# Shaping an antibody against YgiN

The target is quinol monooxygenase YgiN, from Pseudomonadota.

Target sequence: MITRYAMFEGRLKDGKTQAFRDGIRDRLVPILKTFDGVLEVSIAFTNERDEGAPDLPLILAVSYPDVDTMRAALASPAREHAIEVTGEIFAECFDGHIHHHVTERTAYPV

Starting antibody Fv, with heavy (HC) and light (LC) chains each numbered sequentially: VH: QVQLVQSGAEVKKPGSSVKVSCKASGYRVSFYTISWVRQAPGQGLEWIGGIAPFFEIANYNAKFQGRVTITVDKSTTTAYMELSSLRSEDTAVYFCARFRLGSPDDKNHVWGQGTTVTVSS VL: DIQMTQSPSSLSASVGDRVTITCKASQSVSAYLAWYQQKPGKAPKFLIYAASNRASGVPDRFSGSGSGTDFTLTISSLQPEDFATYFCQQLKYYPTTFGQGTKLEIK

Predicted starting complex, target first:
Amino acid sequence: MITRYAMFEGRLKDGKTQAFRDGIRDRLVPILKTFDGVLEVSIAFTNERDEGAPDLPLILAVSYPDVDTMRAALASPAREHAIEVTGEIFAECFDGHIHHHVTERTAYPV
Amino acid sequence: QVQLVQSGAEVKKPGSSVKVSCKASGYRVSFYTISWVRQAPGQGLEWIGGIAPFFEIANYNAKFQGRVTITVDKSTTTAYMELSSLRSEDTAVYFCARFRLGSPDDKNHVWGQGTTVTVSS
Amino acid sequence: DIQMTQSPSSLSASVGDRVTITCKASQSVSAYLAWYQQKPGKAPKFLIYAASNRASGVPDRFSGSGSGTDFTLTISSLQPEDFATYFCQQLKYYPTTFGQGTKLEIK
Repeated sequence: MITRYAMFEGRLKDGKTQAFRDGIRDRLVPILKTFDGVLEVSIAFTNERDEGAPDLPLILAVSYPDVDTMRAALASPAREHAIEVTGEIFAECFDGHIHHHVTERTAYPV
Repeated sequence: QVQLVQSGAEVKKPGSSVKVSCKASGYRVSFYTISWVRQAPGQGLEWIGGIAPFFEIANYNAKFQGRVTITVDKSTTTAYMELSSLRSEDTAVYFCARFRLGSPDDKNHVWGQGTTVTVSS
Repeated sequence: DIQMTQSPSSLSASVGDRVTITCKASQSVSAYLAWYQQKPGKAPKFLIYAASNRASGVPDRFSGSGSGTDFTLTISSLQPEDFATYFCQQLKYYPTTFGQGTKLEIK
């Protein structure tokens, strides 16, 4: 399973933590779920980090069956819509940038 | 009200460039892609490309890749389309437009008035 | 690229007629389809979004239907102001593409 992680690195604006989390959950995630071939969208909001670690208010993951499916989804206008909504959330709530890691993800249920 | 107002008509020689402007107003301009579409005389509509203003991410029709540059000045809410190496077949009306790609639910598609570009010797 | 093919290319009709224009996509575009009206020398006027929903201010005589590859614009009773060219647009894939147009002329 191919999982593309988006690391939101930076700082939430004062008083904007809940607005940020609501915007991600209620506005961005529904768009990501419309990507052709997407298997899973997951969000992890950071509550604690180690001293000296990068400030990552959100770790967002989108999973695909293979690399070709991922590349097709990222080359589609649905991604453009996601980018526009992300811009709105940044303008209101977040000062930072996003970087991505494309991974081979394996889960081990217990 | 949502408005897209374009620069005036242009007459150009083959081999030159043209830069058309599109002033956007009446909405939160940074969060909506501005597209460029052209229409040659008696022909249909052809998408050239667009720019998502907040992150300044442009996408182009492959037919125009290498000859077109789309930019935005966020401070003036103005988009620009520059087409280089002009040929007579580039004679058309050039529109800027706001329509959301990748979403069926965009209720308001808005078009500029059009800019006539004539390429002749 | 997704080819959008309209039928007919031109159509003659009288005021009061019911007119149907079709648009076929070369592959599924789901409901990512818009319809426009264009008069000579003017920008396209937005009519229908999401295949079937009228834009604000569009008269009830205009209706859209379809999903996937086959779409229809219907004008239930033509008015004098409806004589124009009509275009469909798919918004699901890059490049966004338009039908070649259907010219609706007075008979």

All structures and binding changes here are computed predictions, not laboratory measurements.

## The HC and LC CDR3 loops

Problem: HC Pro104 makes no lasting contact with the target. What does HC P104L do?

Solution: Predicted binding is much weaker, and the antibody cannot be placed reliably. Proline may support the starting loop's shape, but the contacts offer no explanation.

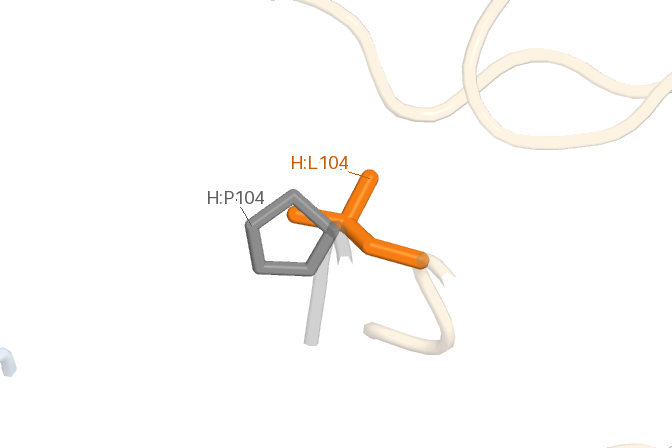
HC P104L has no target residue near enough to draw; close-ups show old side chains in gray, new ones in orange and target residues in blue. Throughout, dashed lines are the polar contacts of just the one model drawn; the text goes by what most predictions agree on, which may be fewer bonds.

Problem: LC Tyr94 rests against target Ala75, Ser76 and Pro77 and hydrogen-bonds to Glu80. How does LC Y94L fare?

Solution: Predicted binding is weaker. Leucine still meets target Ser76 and Pro77 but loses Ala75, and its inability to hydrogen-bond to Glu80 probably matters.

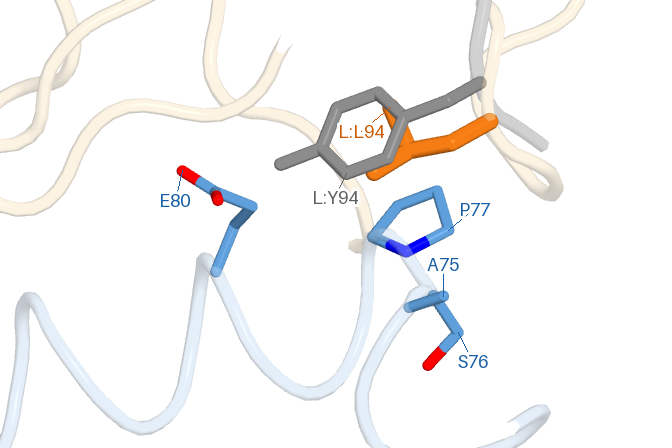
LC Y94L beside target Ala75, Ser76, Pro77 and Glu80.

Problem: LC Leu91 only grazes target Pro77. Does LC L91I make a difference?

Solution: Predicted binding is essentially unchanged, so the starting design remains the baseline. Isoleucine is similarly hydrophobic and just as peripheral.

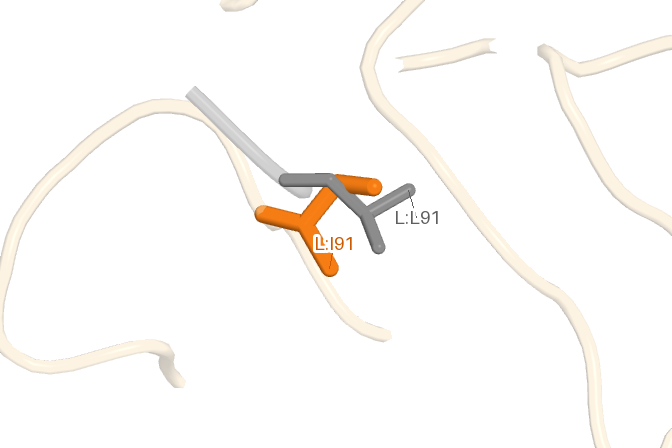
LC L91I, with no target residue close enough to show.

Problem: HC Arg100 lies against target His81 and forms a salt bridge with Glu84. What follows from HC R100P?

Solution: Predicted binding is stronger, and this variant becomes the baseline. Proline has no steady contact itself, but the HC Leu101 backbone now hydrogen-bonds to target His81, and HC Arg28 pairs with target Glu88. Proline may stiffen the loop in a useful shape.

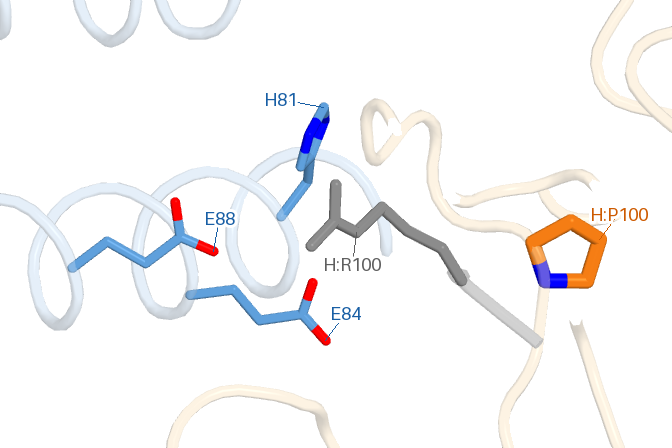
HC R100P with target His81, Glu84 and Glu88.

## HC CDR1 and the surrounding loops

Problem: HC Phe31 covers target Gly87, Glu88 and Ala91, HC Gly102 brushes target His81, and LC Tyr93 hydrogen-bonds to target Asp36. What happens with HC F31D + HC G102L + LC Y93R?

Solution: The variant has much weaker predicted binding and no dependable docked position. Aspartate might repel target Glu88, or leucine might strain the loop, but their effects cannot be separated.

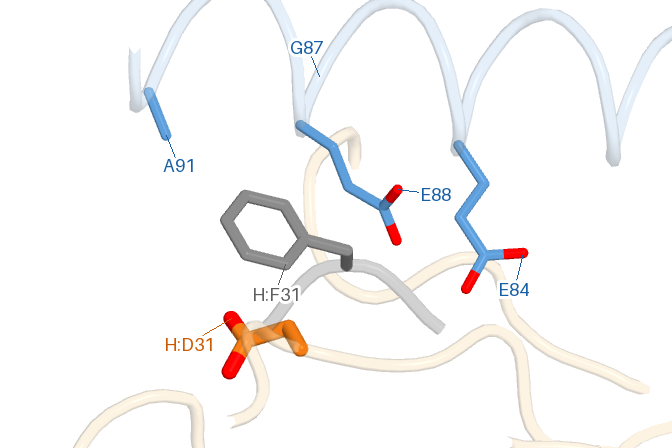
HC F31D near target Glu84, Gly87, Glu88 and Ala91.

Problem: HC Thr33 hydrogen-bonds to target Glu80 and Glu84. HC Phe54 touches target Phe90 and shares Gly87 and Ala91 with HC Phe31. How about HC F31K + HC T33Y + HC F54W?

Solution: Predicted binding is far weaker, and the modelled arrangement is uncertain. The bulkier tyrosine and tryptophan may crowd the target helix.

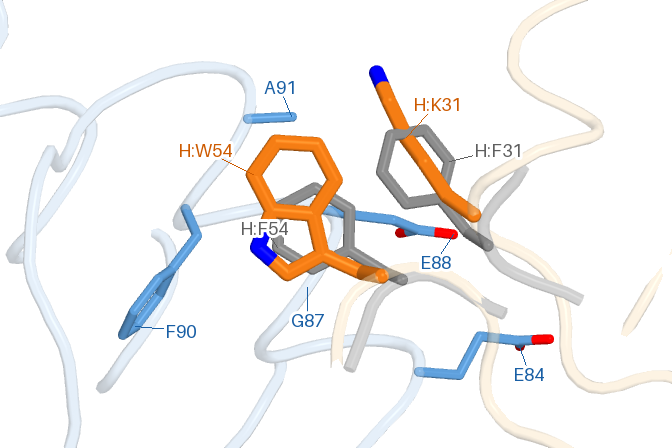
HC F54W + HC F31K with target Glu84, Gly87, Glu88, Phe90 and Ala91.

Problem: HC Thr33 bonds to those same glutamates, HC Phe55 covers target Thr86, Gly87 and Phe90, and LC Lys92 forms a salt bridge with target Asp36. What does HC T33K + HC F55D + LC K92T bring?

Solution: It brings much weaker predicted binding. The antibody shifts, and although HC Lys33 pairs with target Glu80, the other new side chains scarcely reach the target. That pairing probably cannot repay the lost aromatic packing and salt bridge.

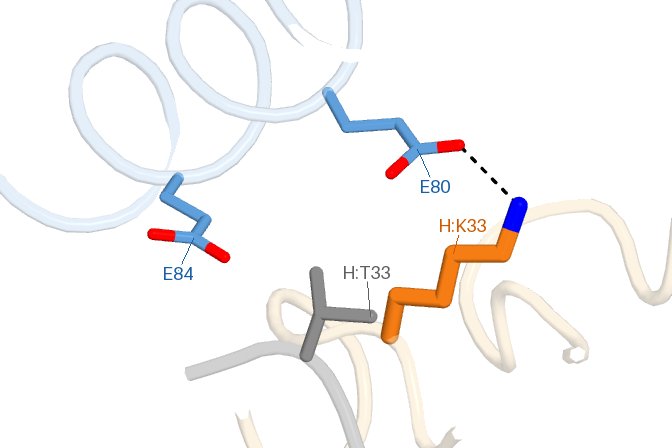
HC T33K beside target Glu80 and Glu84.

Problem: HC Tyr32 skims target Glu84 and Glu88, HC Pro104 has no steady partner, and LC Tyr94 meets target Ser76, Pro77 and Glu80. How does HC Y32F + HC P104L + LC Y94H compare?

Solution: Predicted binding is stronger, and all three replacements join the baseline. LC His94 keeps the hydrogen bond to target Glu80 and adds a backbone-to-backbone bond with Ala75. HC Leu104 reaches target Pro30, Ile31 and Thr34, a largely nonpolar patch, while HC Phe32 stays marginal.

HC P104L alone greatly weakens the starting design's predicted binding, so its effect probably depends on context, perhaps on HC Pro100.

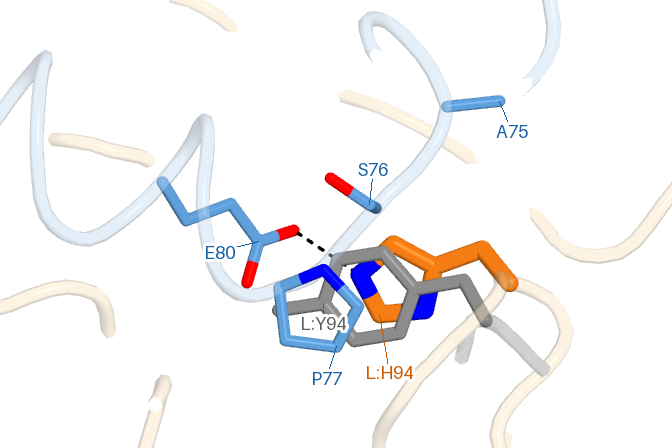
LC Y94H with target Ala75, Ser76, Pro77 and Glu80.

## HC CDR1 and CDR2 along the target helix

Problem: HC Phe31 sits on target Gly87, Glu88 and Ala91, HC Ile57 touches target Ile83, and HC Arg98 pairs with target Glu84. What comes of HC F31N + HC I57M + HC R98Q?

Solution: Binding is predicted to be weaker. HC Met57 retains target Ile83, but HC Asn31 keeps only target Glu88, and HC Gln98 loses the salt bridge. Removing a positive charge beside this acidic helix is a plausible cause.

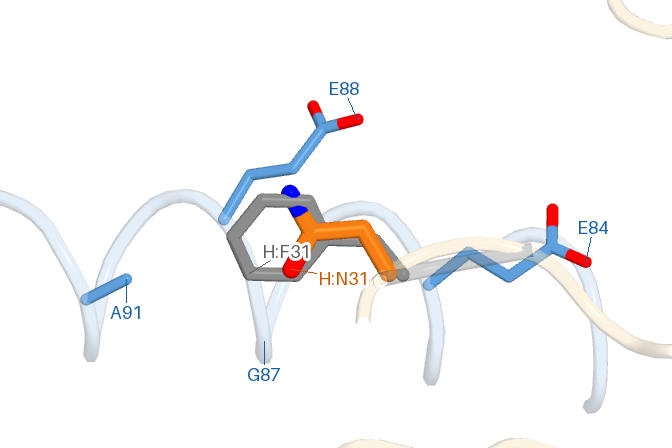
HC F31N near target Glu84, Gly87, Glu88 and Ala91.

Problem: HC Phe31 covers the same patch, HC Asn59 hydrogen-bonds to target Glu80, and LC Tyr32 bonds to the backbone of target Thr34. What about HC F31M + HC N59D + LC Y32D?

Solution: Predicted binding holds about level, and the baseline stays. HC Met31 touches only target Glu88, HC Asp59 sits near the like-charged target Glu80, and LC Asp32 loses contact. The contacts do not explain why this costs so little.

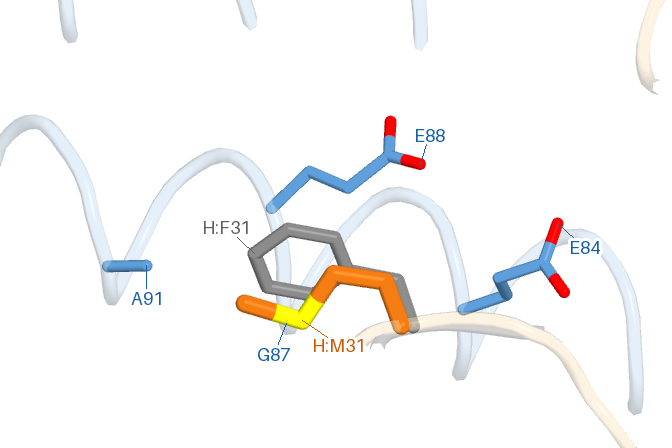
HC F31M with target Glu84, Gly87, Glu88 and Ala91.

Problem: HC Phe55 spreads across target Ile83, Thr86, Gly87 and Phe90. What does HC F55L change?

Solution: Predicted binding becomes weaker. Leucine makes no lasting contact, which suggests that this patch needs the ring's reach and flat face as well as hydrophobicity.

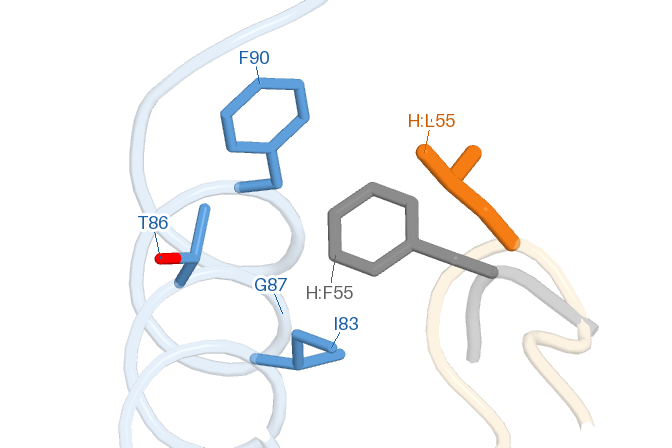
HC F55L beside target Ile83, Thr86, Gly87 and Phe90.

Problem: HC Phe31 contacts target Gly87, Glu88 and Ala91, HC Thr33 hydrogen-bonds to target Glu84, and HC Pro53 has no regular contact. How does HC F31Y + HC T33V + HC P53L fare?

Solution: Stronger predicted binding makes this variant the baseline. HC Val33 nestles against target Glu80 and Glu84, keeping the backbone hydrogen bond to the latter. HC Tyr31 touches target Gly87 and Glu88, while HC Leu53 stays off the target. Valine's compact shape may suit the glutamates' carbon stems, though no single replacement can take the credit.

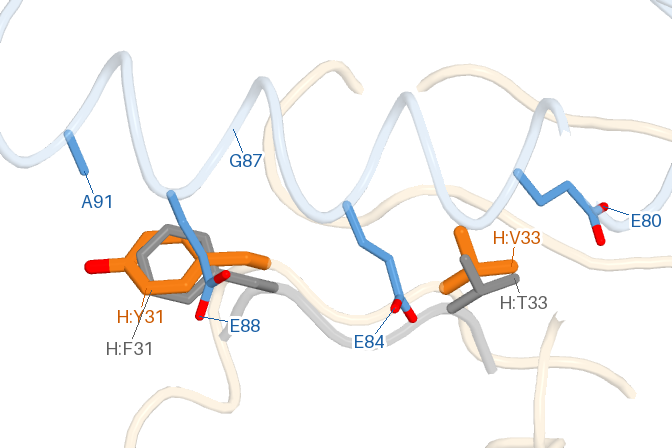
HC F31Y + HC T33V with target Glu80, Glu84, Gly87, Glu88 and Ala91.

## Both chains, from target Asp36 to Ala91

Problem: HC Phe55 covers the patch around target Gly87, HC Asp105 lacks a steady contact, and LC Lys92 pairs with target Asp36. What happens with HC F55V + HC D105S + LC K92N?

Solution: Predicted binding is far weaker. HC Val55 reaches only target Ile83, LC Asn92 merely brushes target Pro77, and HC Ser105 remains unengaged. Losing both the ring and the salt bridge is the likely cost.

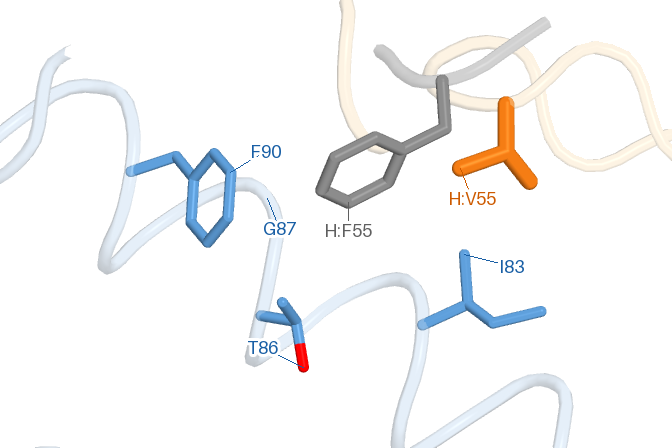
HC F55V near target Ile83, Thr86, Gly87 and Phe90.

Problem: HC Asp105 has no steady partner, LC Tyr93 grazes target Asp36 and Pro77, and LC His94 lines target Ala75 to Pro77 while hydrogen-bonding to Glu80. What does HC D105E + LC Y93Q + LC H94D do?

Solution: The result is much weaker predicted binding. HC Glu105 and LC Gln93 make little or no contact. LC Asp94 holds target Ala75 but puts a negative charge beside Glu80, probably trading a hydrogen bond for repulsion.

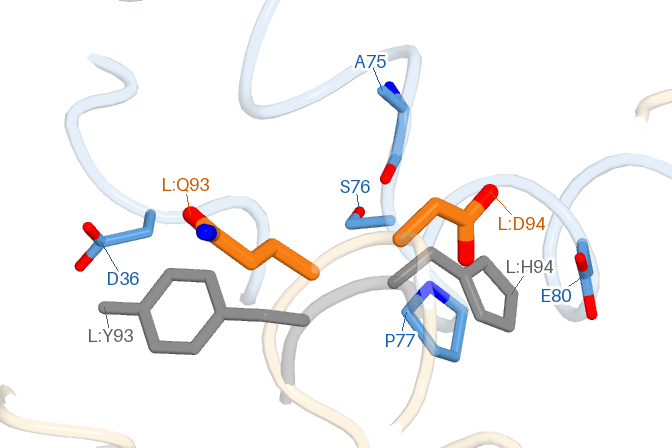
LC H94D + LC Y93Q with target Asp36, Ala75, Ser76, Pro77 and Glu80.

Problem: HC Tyr31 leans on target Gly87 and Glu88. How does HC Y31K compare?

Solution: Predicted binding is about the same, and the baseline keeps tyrosine. Lysine touches the same residues, so a ring seems optional here.

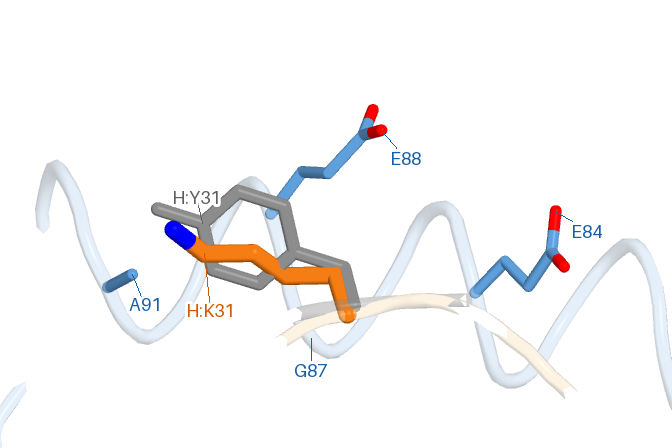
HC Y31K beside target Glu84, Gly87, Glu88 and Ala91.

Problem: HC Tyr31 meets target Gly87 and Glu88, HC Phe54 covers target Gly87, Phe90 and Ala91, and HC Leu101 contacts target Pro77, Glu80 and His81. What follows from HC Y31N + HC F54L + HC L101H?

Solution: Predicted binding is much weaker. HC Asn31 keeps its neighbors, but HC Leu54 retains only target Gly87. HC His101 leaves target Pro77 and Glu80, stays on His81 and hydrogen-bonds to Glu84. The lost packing probably outweighs that bond, and HC Arg28 also loses its salt bridge.

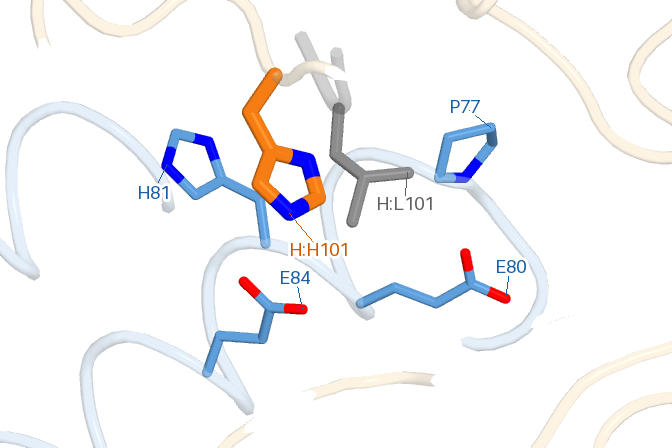
HC L101H with target Pro77, Glu80, His81 and Glu84.

## The whole interface

The best design carries HC F31Y + HC Y32F + HC T33V + HC P53L + HC R100P + HC P104L + LC Y94H. Its interface is confidently modelled, and its predicted binding is much stronger than the starting design's.

Final sequence: VH: QVQLVQSGAEVKKPGSSVKVSCKASGYRVSYFVISWVRQAPGQGLEWIGGIALFFEIANYNAKFQGRVTITVDKSTTTAYMELSSLRSEDTAVYFCARFPLGSLDDKNHVWGQGTTVTVSS VL: DIQMTQSPSSLSASVGDRVTITCKASQSVSAYLAWYQQKPGKAPKFLIYAASNRASGVPDRFSGSGSGTDFTLTISSLQPEDFATYFCQQLKYHPTTFGQGTKLEIK

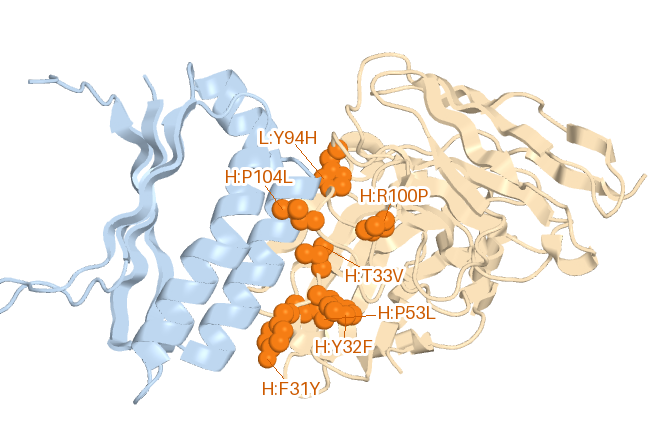
The final complex, with the target pale blue, the binder pale orange and side chains that differ from the start as orange spheres.

The predictions favor phenylalanine at HC 54 and 55, over target Gly87 and Phe90, with the clearest evidence at HC 55. They also favor a compact residue at HC 33, proline at HC 100 and leucine at HC 101. In that setting, HC Leu104 can reach target Ile31. LC 94 suits a ring that can hydrogen-bond to target Glu80, while HC 31 is more permissive.

Positive charges complement the acidic surface: HC Arg28, HC Arg98 and LC Lys92 pair with target Glu88, Glu84 and Asp36, respectively. Although much of the evidence comes from combined replacements, the predictions argue against removing the charges at HC 98 or LC 92, shrinking the paired phenylalanines, enlarging HC 33, or placing acids at HC 31, HC 55 or LC 94.